# Designing an antibody Fv against a Cytophagia glyoxalase

The target is a glyoxalase from Cytophagia, possibly a single domain of it.

Target sequence: MQNTLETSPAEQIQNELLRPILKSQNGLILALFRHYLTKHKFNFARSSPEDQSVFIDHTLKKDQKFKNLMIGIIVGHFSAAQWQRYAPHEEELNRRIATMLIKRIDSQKAQLMG

The site runs from His40 to Lys62, spanning helices and connecting loops. The binder is an antibody Fv with heavy (VH) and light (VL) variable domains.

Starting design: VH: QVQLQESGAEVMKPGASVKISCKATGYFVESGWTEWVKQRPGHGLEWIGEIDAGKDKTYYNEKFKGKATFTADTSSNTAYMQLSSLTSEDSAVYYCARKTKSKSYWGQGTTLTVSS VL: DIELTQSPATLSVTPGDSVSLSCRASQSISFFLHWYQQKSHESPRLLIKYVDERASGIPSRFSGSGSGTDFTLSINSVETEDFGMYFCQQRGGDSHTFGGGTKLEIK

Structure prediction before any mutation:
């Protein structure tokens, strides 16, 4: 009901397709970010909560190679029909995926303190 | 409103020890890190180290290991730095600090003078 | 240890001039570089966090740039209240070292 009056096609795709995939892939998302941390000098566990959140945000916004890898994992779950719905809105949806990844990783950063 | 209030100025003799306090208001000392910084006249800022009172962890600049010791008392909401075996090289202003998402809060500074 | 070298040591300028202050790291610190202002007899004040983000309440005449090992603080149209010391600090290493400082003084 509420989705039909105020939701754009991109917002519908986000709620119906992207959110379930992000939830199902939570373990892999965290594992990939943890692996990313092992390759970088920034000592995440040593850092303050503020610096940890800034690092997550900066990584998913500025490291294009890693950003594209993470988006690819989500998009890789699409059927061809779902791809057809996604493609006209790709730029906006990729921004939404990056934002959702940031929020998901940031809300679980305590699990990255290993 | 967040504030860090340091203890007052100290005049000490060589070989003594001193304990500088940093009382926090507006936040809990265990909710983040308290940093300690030294500033001698004509010198820049030197990072001494920091304490995470919530996780009971301390980190020291190698230069200050054995010189500085950090503690915190969550019941008084106060962080402490003890300086041991004082020499004239320890004469400086000492700051405590806390960084948040948008701001950095600093104590007013504690002037320590070590003279015979 | 990561060393930070600030240059110049002193900048003498007239209010209204625009200036740039340099901070160079001995090894990459990514974007974990912060700038502080310290006026005479005052505690340091955070100006710029993470290379280019102004801290709360900092005027837009202050800006930061750089990456990796080379960083710059710019002050567009210096005002009389801007004179004092400027320090960079890195938080990329285990020790959070400061640079030696740049003194901004009136010509």
């Amino acid at each position: 009901m509420q989705n039909t009056l105020e939701t754009s096609p991109a917002e519908q795709i986000q709620n119906e397709l992207l959110r379930p995939i992000l939830k199902s892939q939570n373990g892999l998302i965290l594992a990939l970010f943890r692996h990313y941390l092992t390759k970088h000098k920034f000592n995440f566990a040593r850092s303050s909560p503020e610096d940890q959140s800034v690092f997550i945000d900066h990584t998913l916004k500025k490291d294009q190679k890693f950003k594209n890898l993470m988006i690819g994992i989500i998009v890789g779950h699409f059927s061809a029909a779902q791809w057809q719905r996604y493609a006209p809105h790709e730029e906006e949806l990729n921004r939404r995926i990056a934002t959702m990844l940031i929020k998901r990783i940031d809300s679980q950063k305590a699990q990255l303190m290993g | 409103q967040v504030q860090l209030q340091e203890s007052g100025a100290e005049v000490m003799k060589p070989g003594a020890s001193v304990k500088i306090s940093c009382k926090a208001t507006g936040y809990f000392v265990e909710s983040g890190w308290t940093e300690w910084v030294k500033q001698r006249p004509g010198h820049g800022l030197e990072w001494i180290g920091e304490i995470d009172a919530g996780k009971d962890k301390t980190y020291y600049n190698e230069k200050f290991k054995g010189k500085a010791t950090f503690t915190a008392d969550t019941s008084s909401n106060t962080a402490y730095m003890q300086l041991s075996s004082l020499t004239s090289e320890d004469s400086a202003v000492y700051y405590c600090a806390r960084k948040t998402k948008s701001k950095s809060y600093w104590g007013q500074g504690t002037t320590l003078t070590v003279s015979s | 240890d990561i060393e930070l070298t600030q240059s110049p040591a002193t900048l003498s300028v007239t209010p209204g001039d625009s200036v740039s202050l340099s901070c160079r790291a001995s090894q990459s610190i990514s974007f974990f570089l912060h700038w502080y202002q310290q006026k005479s007899h005052e505690s340091p004040r955070l100006l710029i966090k993470y290379v280019d983000e102004r801290a709360s309440g900092i005027p837009s005449r202050f800006s930061g740039s750089g990456s990796g090992t080379d960083f710059t603080l710019s002050i567009n149209s210096v005002e009389t209240e801007d004179f004092g010391m400027y320090f960079c600090q890195q938080r990329g290493g285990d020790s959070h070292t400061f640079g030696g400082g740049t003194k901004l003084e009136i010509k």

Numbering is sequential along each chain. Binder residues are marked VH or VL; unmarked residues belong to the target. Every structure and binding outcome here is a computer prediction, not a measurement. Each variant is built on, and compared with, the best design so far.

## Variant 1

Problem: What happens with phenylalanine in place of VH Tyr59, leucine in place of VL Phe31 and tryptophan in place of VL Tyr50?

Solution: The variant ranks far worse and is dropped. It has no reliable predicted pose. Originally, VH Tyr59 rests against Arg46, VL Phe31 covers Val54, Phe55 and His58, and VL Tyr50 touches Val54 and hydrogen-bonds to Asp51. Any of the three substitutions could be responsible.

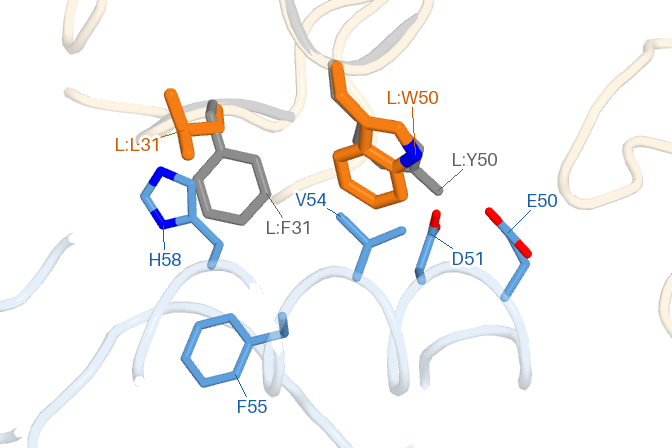
Tryptophan in place of VL Tyr50 and leucine in place of VL Phe31, overlaid on the earlier pose, with old side chains gray, new ones orange, and target residues including Asp51, Val54 and His58 blue. Only one of the repeated predictions is pictured each time, with dashes for its possible hydrogen bonds; some don't hold up in repeat predictions, and the text doesn't count them.

## Variant 2

Problem: How does methionine in place of VL Phe32 fare?

Solution: It ranks better and is carried forward. Like the ring it replaces, methionine lies against Phe42 and Phe55. VH Trp33 extends its contact from Ser48 to Ser47 and Pro49, while VH Lys99 loses its salt bridge with Asp51. The flexible, nonpolar side chain may let the Fv settle more comfortably.

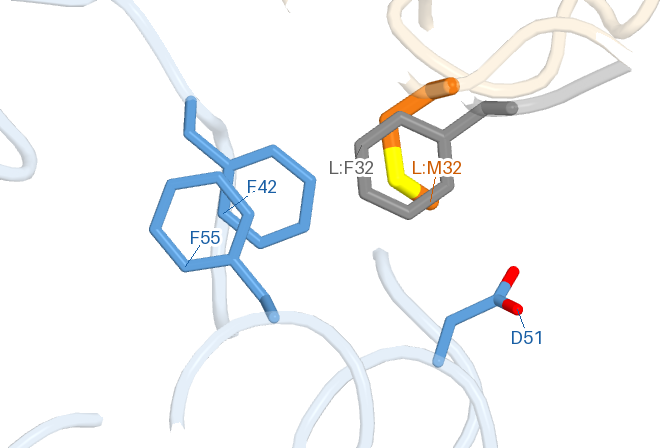
Methionine in place of VL Phe32, with Phe42, Asp51 and Phe55.

## Variant 3

Problem: What about tyrosine in place of VH Gly32 and phenylalanine in place of VL Gly92?

Solution: The pair ranks better, so both stay. Neither glycine has a steady target contact. VL Phe92 now packs against Lys41 and Phe42, VH Tyr32 grazes target Glu50, and VL Glu53 gains a hydrogen bond to His58. Burying more nonpolar surface plausibly helps, though neither substitution is tested alone.

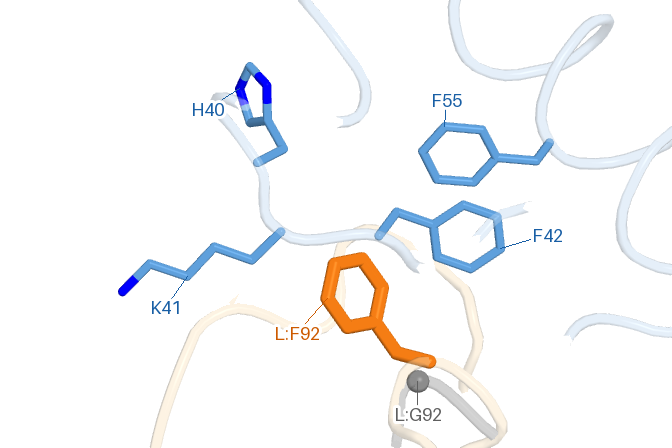
Phenylalanine in place of VL Gly92, with His40, Lys41, Phe42 and Phe55.

## Variant 4

Problem: What follows from isoleucine in place of VH Val29, arginine in place of VH Trp33 and methionine in place of VH Thr34?

Solution: This set ranks worse and is discarded. VH Arg33 hydrogen-bonds to the backbone of Arg46 and Ser47 and still touches Ser48, but lacks tryptophan's contact with Pro49. The salt bridge between VH Glu50 and Arg46 also goes. The other two positions make no steady target contact, and the cause cannot be isolated.

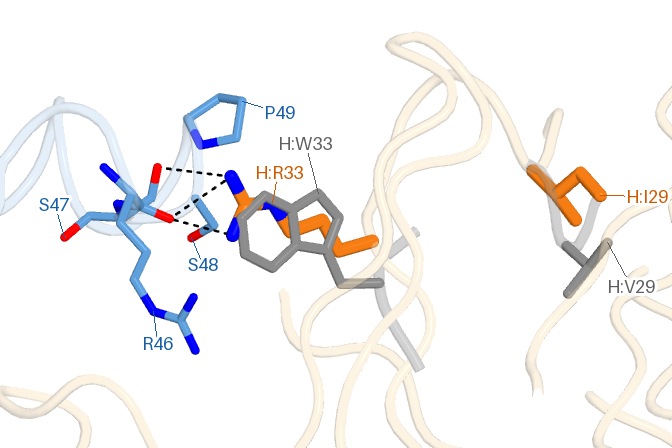
Arginine in place of VH Trp33 and isoleucine in place of VH Val29, with the target's Arg46 to Pro49.

## Variant 5

Problem: Does alanine in place of VH Thr58 matter?

Solution: The ranking is about the same, and threonine stays. Neither side chain steadily touches the target, which probably explains the indifference.

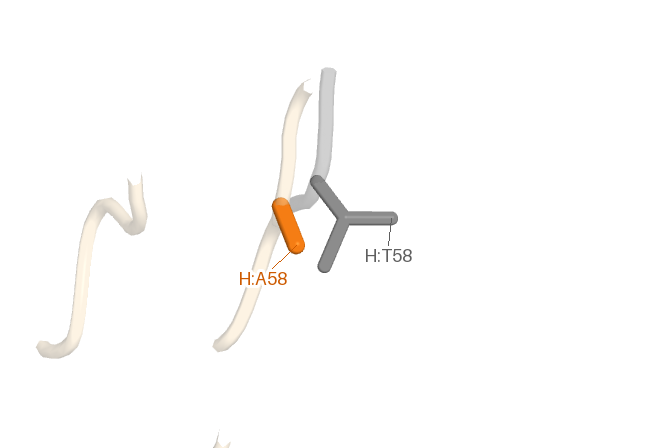
Alanine in place of VH Thr58, with no target residue near enough to draw.

## Variant 6

Problem: How do arginine in place of VH Trp33, histidine in place of VH Lys99 and valine in place of VL Ala55 perform?

Solution: They rank about level and are not adopted. VH Arg33 keeps the Ser48 contact and trades those with Ser47 and Pro49 for a hydrogen bond to the Arg46 backbone. VH His99 brushes target Glu50 and removes a positive charge that lay close to Arg46. VL Val55, like alanine, has no steady contact. Gains and losses may cancel.

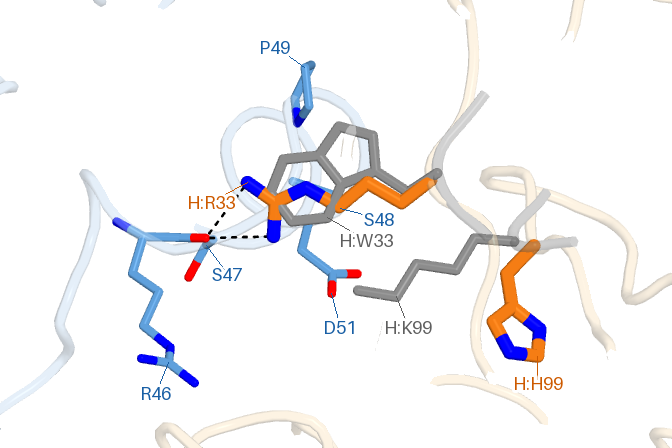
Arginine in place of VH Trp33 and histidine in place of VH Lys99, with Arg46 to Pro49 and Asp51.

## Variant 7

Problem: What does threonine in place of VH Glu30 do?

Solution: It leaves the ranking essentially unchanged and is not kept. Neither residue holds a target contact. The hydrogen bond from VL Glu53 to His58 disappears, apparently at little cost.

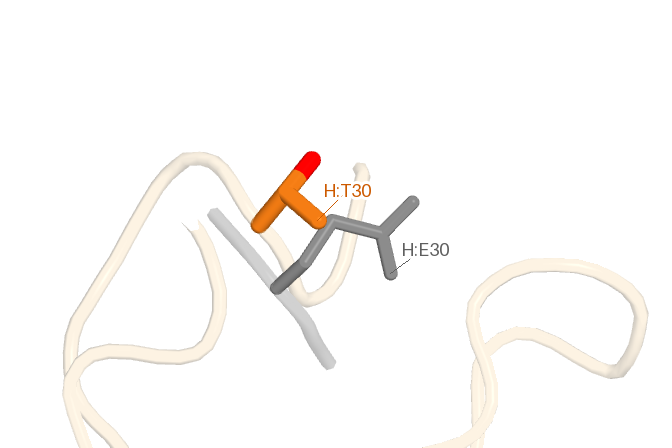
Threonine in place of VH Glu30, with no target residue within drawing range.

## Variant 8

Problem: What comes of phenylalanine in place of VH Tyr59 and aspartate in place of VL Tyr50?

Solution: The result ranks far worse and is set aside. The Fv cannot be placed with confidence. VL Asp50 would replace a ring on Val54 and bring negative charge toward Asp51, tyrosine's hydrogen-bond partner. Repulsion is plausible, but the hydroxyl lost from VH Tyr59, which lies against Arg46, could also matter.

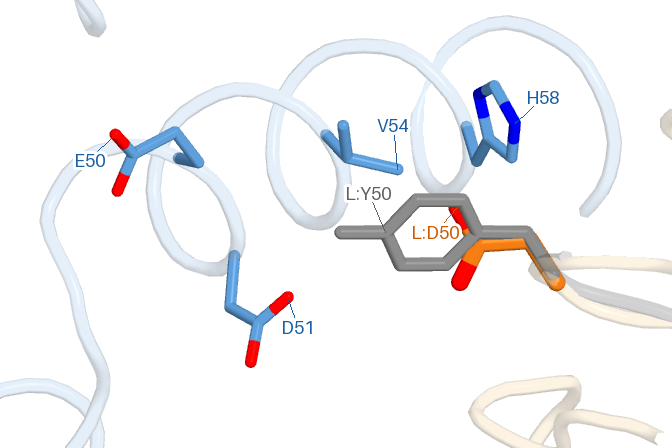
Aspartate in place of VL Tyr50, overlaid on the earlier pose, with target Glu50, Asp51, Val54 and His58.

## Variant 9

Problem: How does the Fv fare with leucine in place of VL Phe31 and phenylalanine in place of VL Tyr50?

Solution: It ranks far worse, and neither substitution is kept. The predicted pose is unreliable. Leucine offers less flat surface to Val54, Phe55 and His58, and phenylalanine lacks the hydroxyl for bonding to Asp51. These modest changes both affect one helix, which may compound their effects.

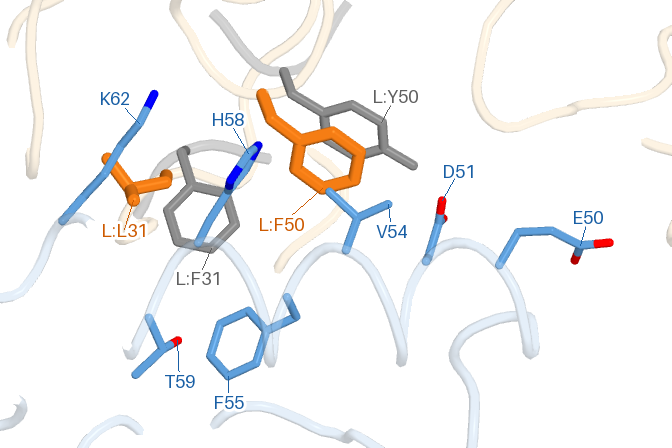
Phenylalanine in place of VL Tyr50 and leucine in place of VL Phe31, with target residues including Asp51, Val54, Phe55 and His58.

## Variant 10

Problem: What about glycine in place of VL Ser30, isoleucine in place of VL Phe31 and aspartate in place of VL Tyr50?

Solution: Far worse is how this trio ranks, and it is dropped. No trustworthy pose emerges. VL Ser30 only skims Phe55, so losing both rings from Val54 and adding an acid near Asp51 seem likelier causes.

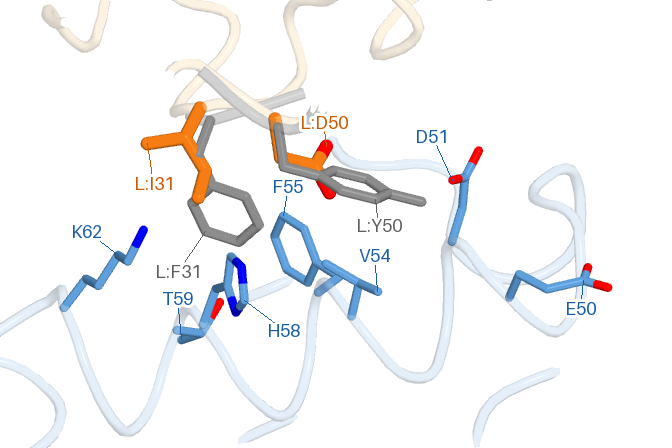
Isoleucine in place of VL Phe31 and aspartate in place of VL Tyr50, overlaid on the earlier pose, with Asp51, Val54, Phe55 and His58 among the target residues.

## Variant 11

Problem: What is the effect of asparagine in place of VL Asp94?

Solution: It ranks worse, so aspartate remains. Asparagine preserves the hydrogen bond to Asn43 but loses the backbone hydrogen bond with Arg46. The salt bridge from VH Glu50 to Arg46 also breaks, while VL Phe31 gains contact with Lys62. Since the two side chains are similar in shape, negative charge near Arg46 probably matters here.

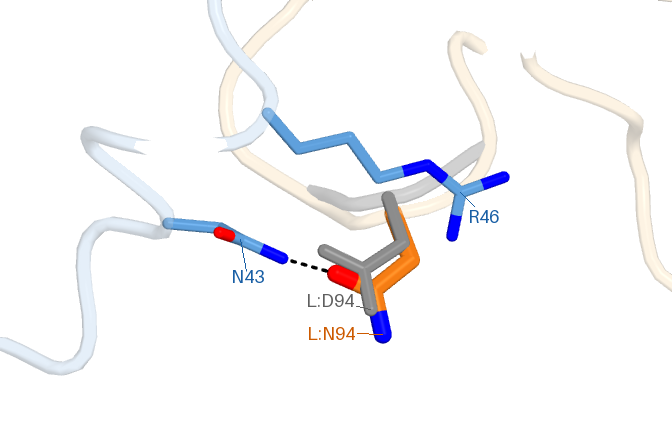
Asparagine in place of VL Asp94, with Asn43 and Arg46.

## Variant 12

Problem: What results from glutamine in place of both VH Trp33 and VH Glu50, with serine in place of VL Phe31?

Solution: The combination ranks far worse and is discarded. VH Gln33 retains only the Ser48 contact, and VH Gln50 exchanges the Arg46 salt bridge for a hydrogen bond to that residue's backbone. VL Ser31 hydrogen-bonds to His58 but leaves Val54 and Phe55. VL Asp52 loses its salt bridge with Lys62. The new polar contacts probably cannot make up for the lost packing.

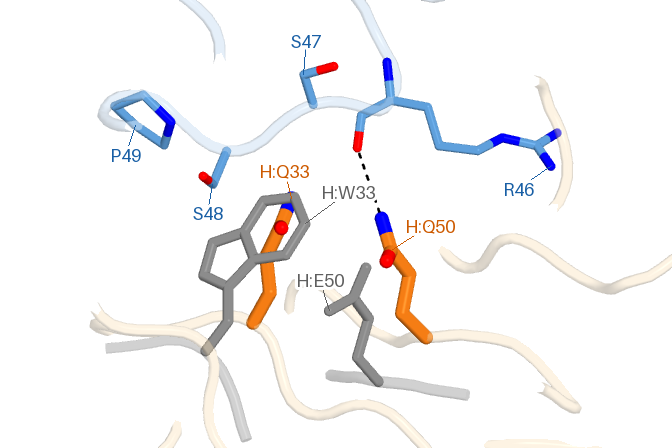
Glutamine in place of VH Trp33 and VH Glu50, with the target's Arg46 to Pro49.

## Variant 13

Problem: How does isoleucine in place of VH Glu50 compare?

Solution: It ranks much the same and is not adopted. Isoleucine cannot form the salt bridge and scarcely reaches Arg46. New packing may compensate: VH Trp33 meets Arg46, VL Tyr50 meets Asp51 and VL Phe92 meets His40. The salt bridge thus looks dispensable, and its loss alone is unlikely to explain variant 11.

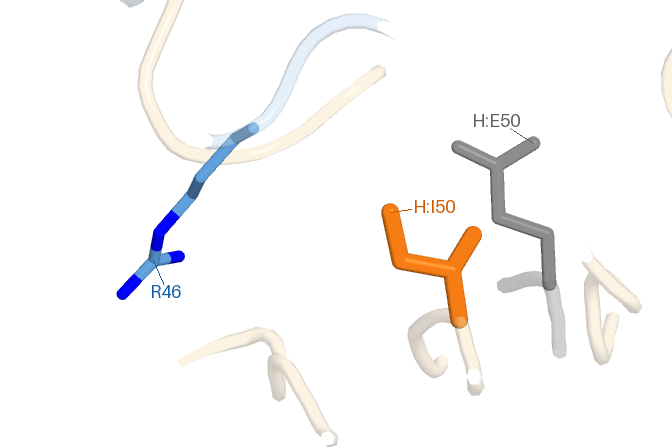
Isoleucine in place of VH Glu50, with Arg46.

## Variant 14

Problem: What happens with tryptophan in place of VH Tyr59 and methionine in place of VL Tyr50?

Solution: The ranking hardly moves, and both tyrosines stay. VH Trp59 still lies against Arg46. VL Met50 gives up the Asp51 hydrogen bond but spreads from Val54 onto Phe55 and His58, while VL Phe31 loses contact with Phe55. Broader nonpolar packing may stand in for the bond.

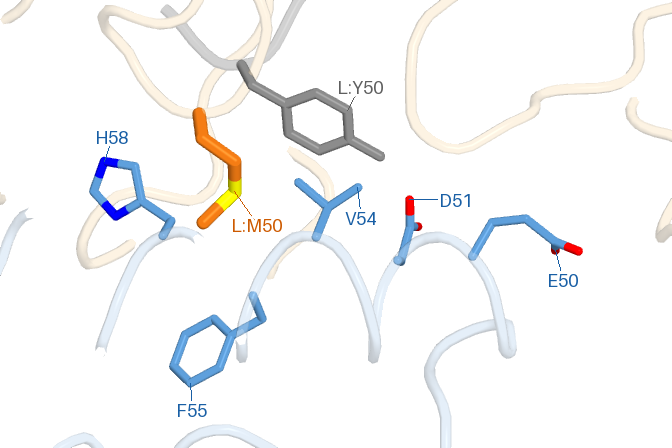
Methionine in place of VL Tyr50, with target Glu50, Asp51, Val54, Phe55 and His58.

## Variant 15

Problem: What do methionine in place of VH Thr34, alanine in place of VH Thr58 and threonine in place of VL Val51 bring?

Solution: Together they rank better, and all three are carried forward. None of these positions steadily contacts the target, before or after. VL Arg91 gains packing against Asp51, while VL Met32 leaves Phe55 and VL Glu53 loses its bond to His58. The contacts do not clearly explain the gain, which may reflect subtle repositioning of the binder's loops.

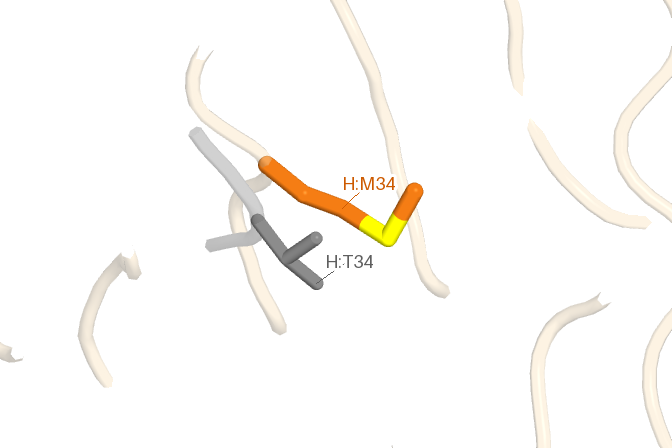
Methionine in place of VH Thr34, with no target residue close enough to show.

## Variant 16

Problem: How does arginine in place of VH Trp33 do by itself?

Solution: It ranks about even, and tryptophan is retained. Arginine hydrogen-bonds to the backbone of Arg46 and Ser47 and touches Ser48. Those bonds may offset the lost Pro49 contact and the broken salt bridge between VH Glu50 and Arg46.

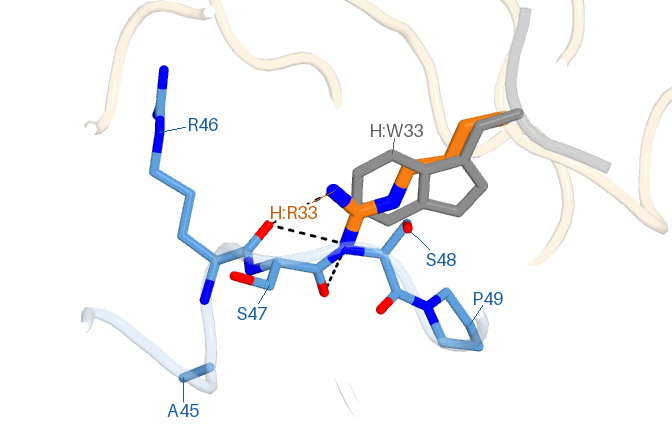
Arginine in place of VH Trp33, with the target's Ala45 to Pro49.

## Variant 17

Problem: What about arginine in place of VH Trp33, lysine in place of VH Gly54 and histidine in place of VH Lys99?

Solution: There is no clear change in rank, so none is kept. VH Arg33 again trades ring packing for backbone bonds, and its positive charge sits close to that of Arg46. The other two positions lack steady target contacts, and VL Arg91 stops packing against Asp51.

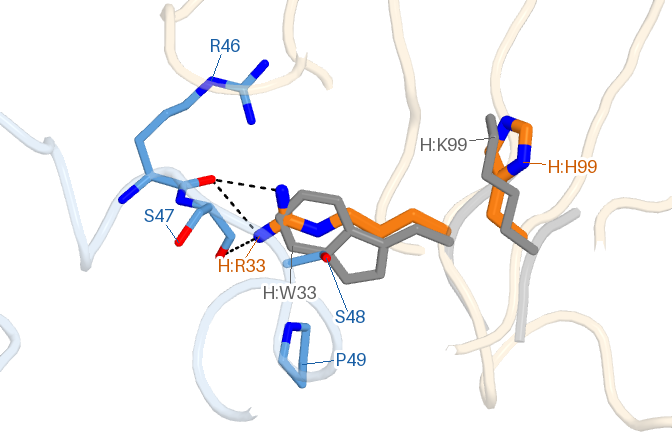
Arginine in place of VH Trp33 and histidine in place of VH Lys99, with Arg46 to Pro49.

## Variant 18

Problem: What comes of arginine in place of VH Trp33, proline in place of VH Ala53 and lysine in place of VH Gly54?

Solution: This variant ranks about the same and is not adopted. VH Arg33 makes the same contacts as in variant 17, and VL Arg91 again loses its packing. VH Pro53 and VH Lys54 make no steady target contact and appear to be tolerated.

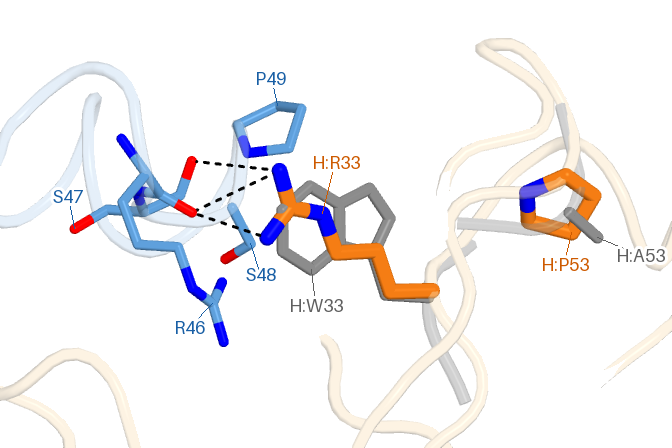
Arginine in place of VH Trp33 and proline in place of VH Ala53, with Arg46 to Pro49.

## The final design

The best overall is variant 15, which ranks far better than the start and has a confidently predicted interface. It carries VH Tyr32, VH Met34, VH Ala58, VL Met32, VL Thr51 and VL Phe92.

Final design: VH: QVQLQESGAEVMKPGASVKISCKATGYFVESYWMEWVKQRPGHGLEWIGEIDAGKDKAYYNEKFKGKATFTADTSSNTAYMQLSSLTSEDSAVYYCARKTKSKSYWGQGTTLTVSS VL: DIELTQSPATLSVTPGDSVSLSCRASQSISFMLHWYQQKSHESPRLLIKYTDERASGIPSRFSGSGSGTDFTLSINSVETEDFGMYFCQQRFGDSHTFGGGTKLEIK

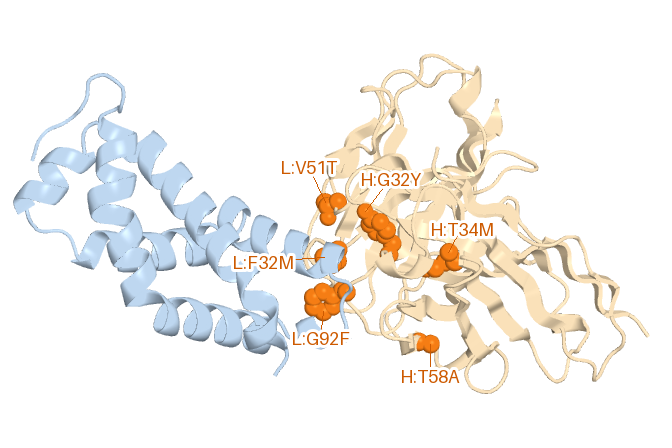
The whole final complex, with the target pale blue, the binder pale orange and side chains that differ from the start as orange spheres.

## What this target wants

The predictions favor nonpolar cover on two patches. For Val54, Phe55 and His58, keep VL Phe31: every variant replacing it ranks far worse, though always with other substitutions. Beside it, VL Tyr50 packs on Val54 and bonds to Asp51; methionine is tolerated in the one pairing tried, while aspartate appears only in far worse variants. Around Phe42, the predictions favor flexible VL Met32 and, as part of a pair, aromatic VL Phe92.

Near Arg46, they favor negatively charged VL Asp94 and a large aromatic such as VH Tyr59, whereas VH Glu50 is replaceable. VH Trp33 covers Ser47 to Pro49, and arginine there offers no advantage. VL Arg91 and VL Asp52 complete the modelled interface with salt bridges to Asp51 and Lys62, though neither is varied.

The predictions argue against neutralizing VL Asp94, replacing VL Phe31 and VL Tyr50 together, or trading several packing residues for smaller polar ones.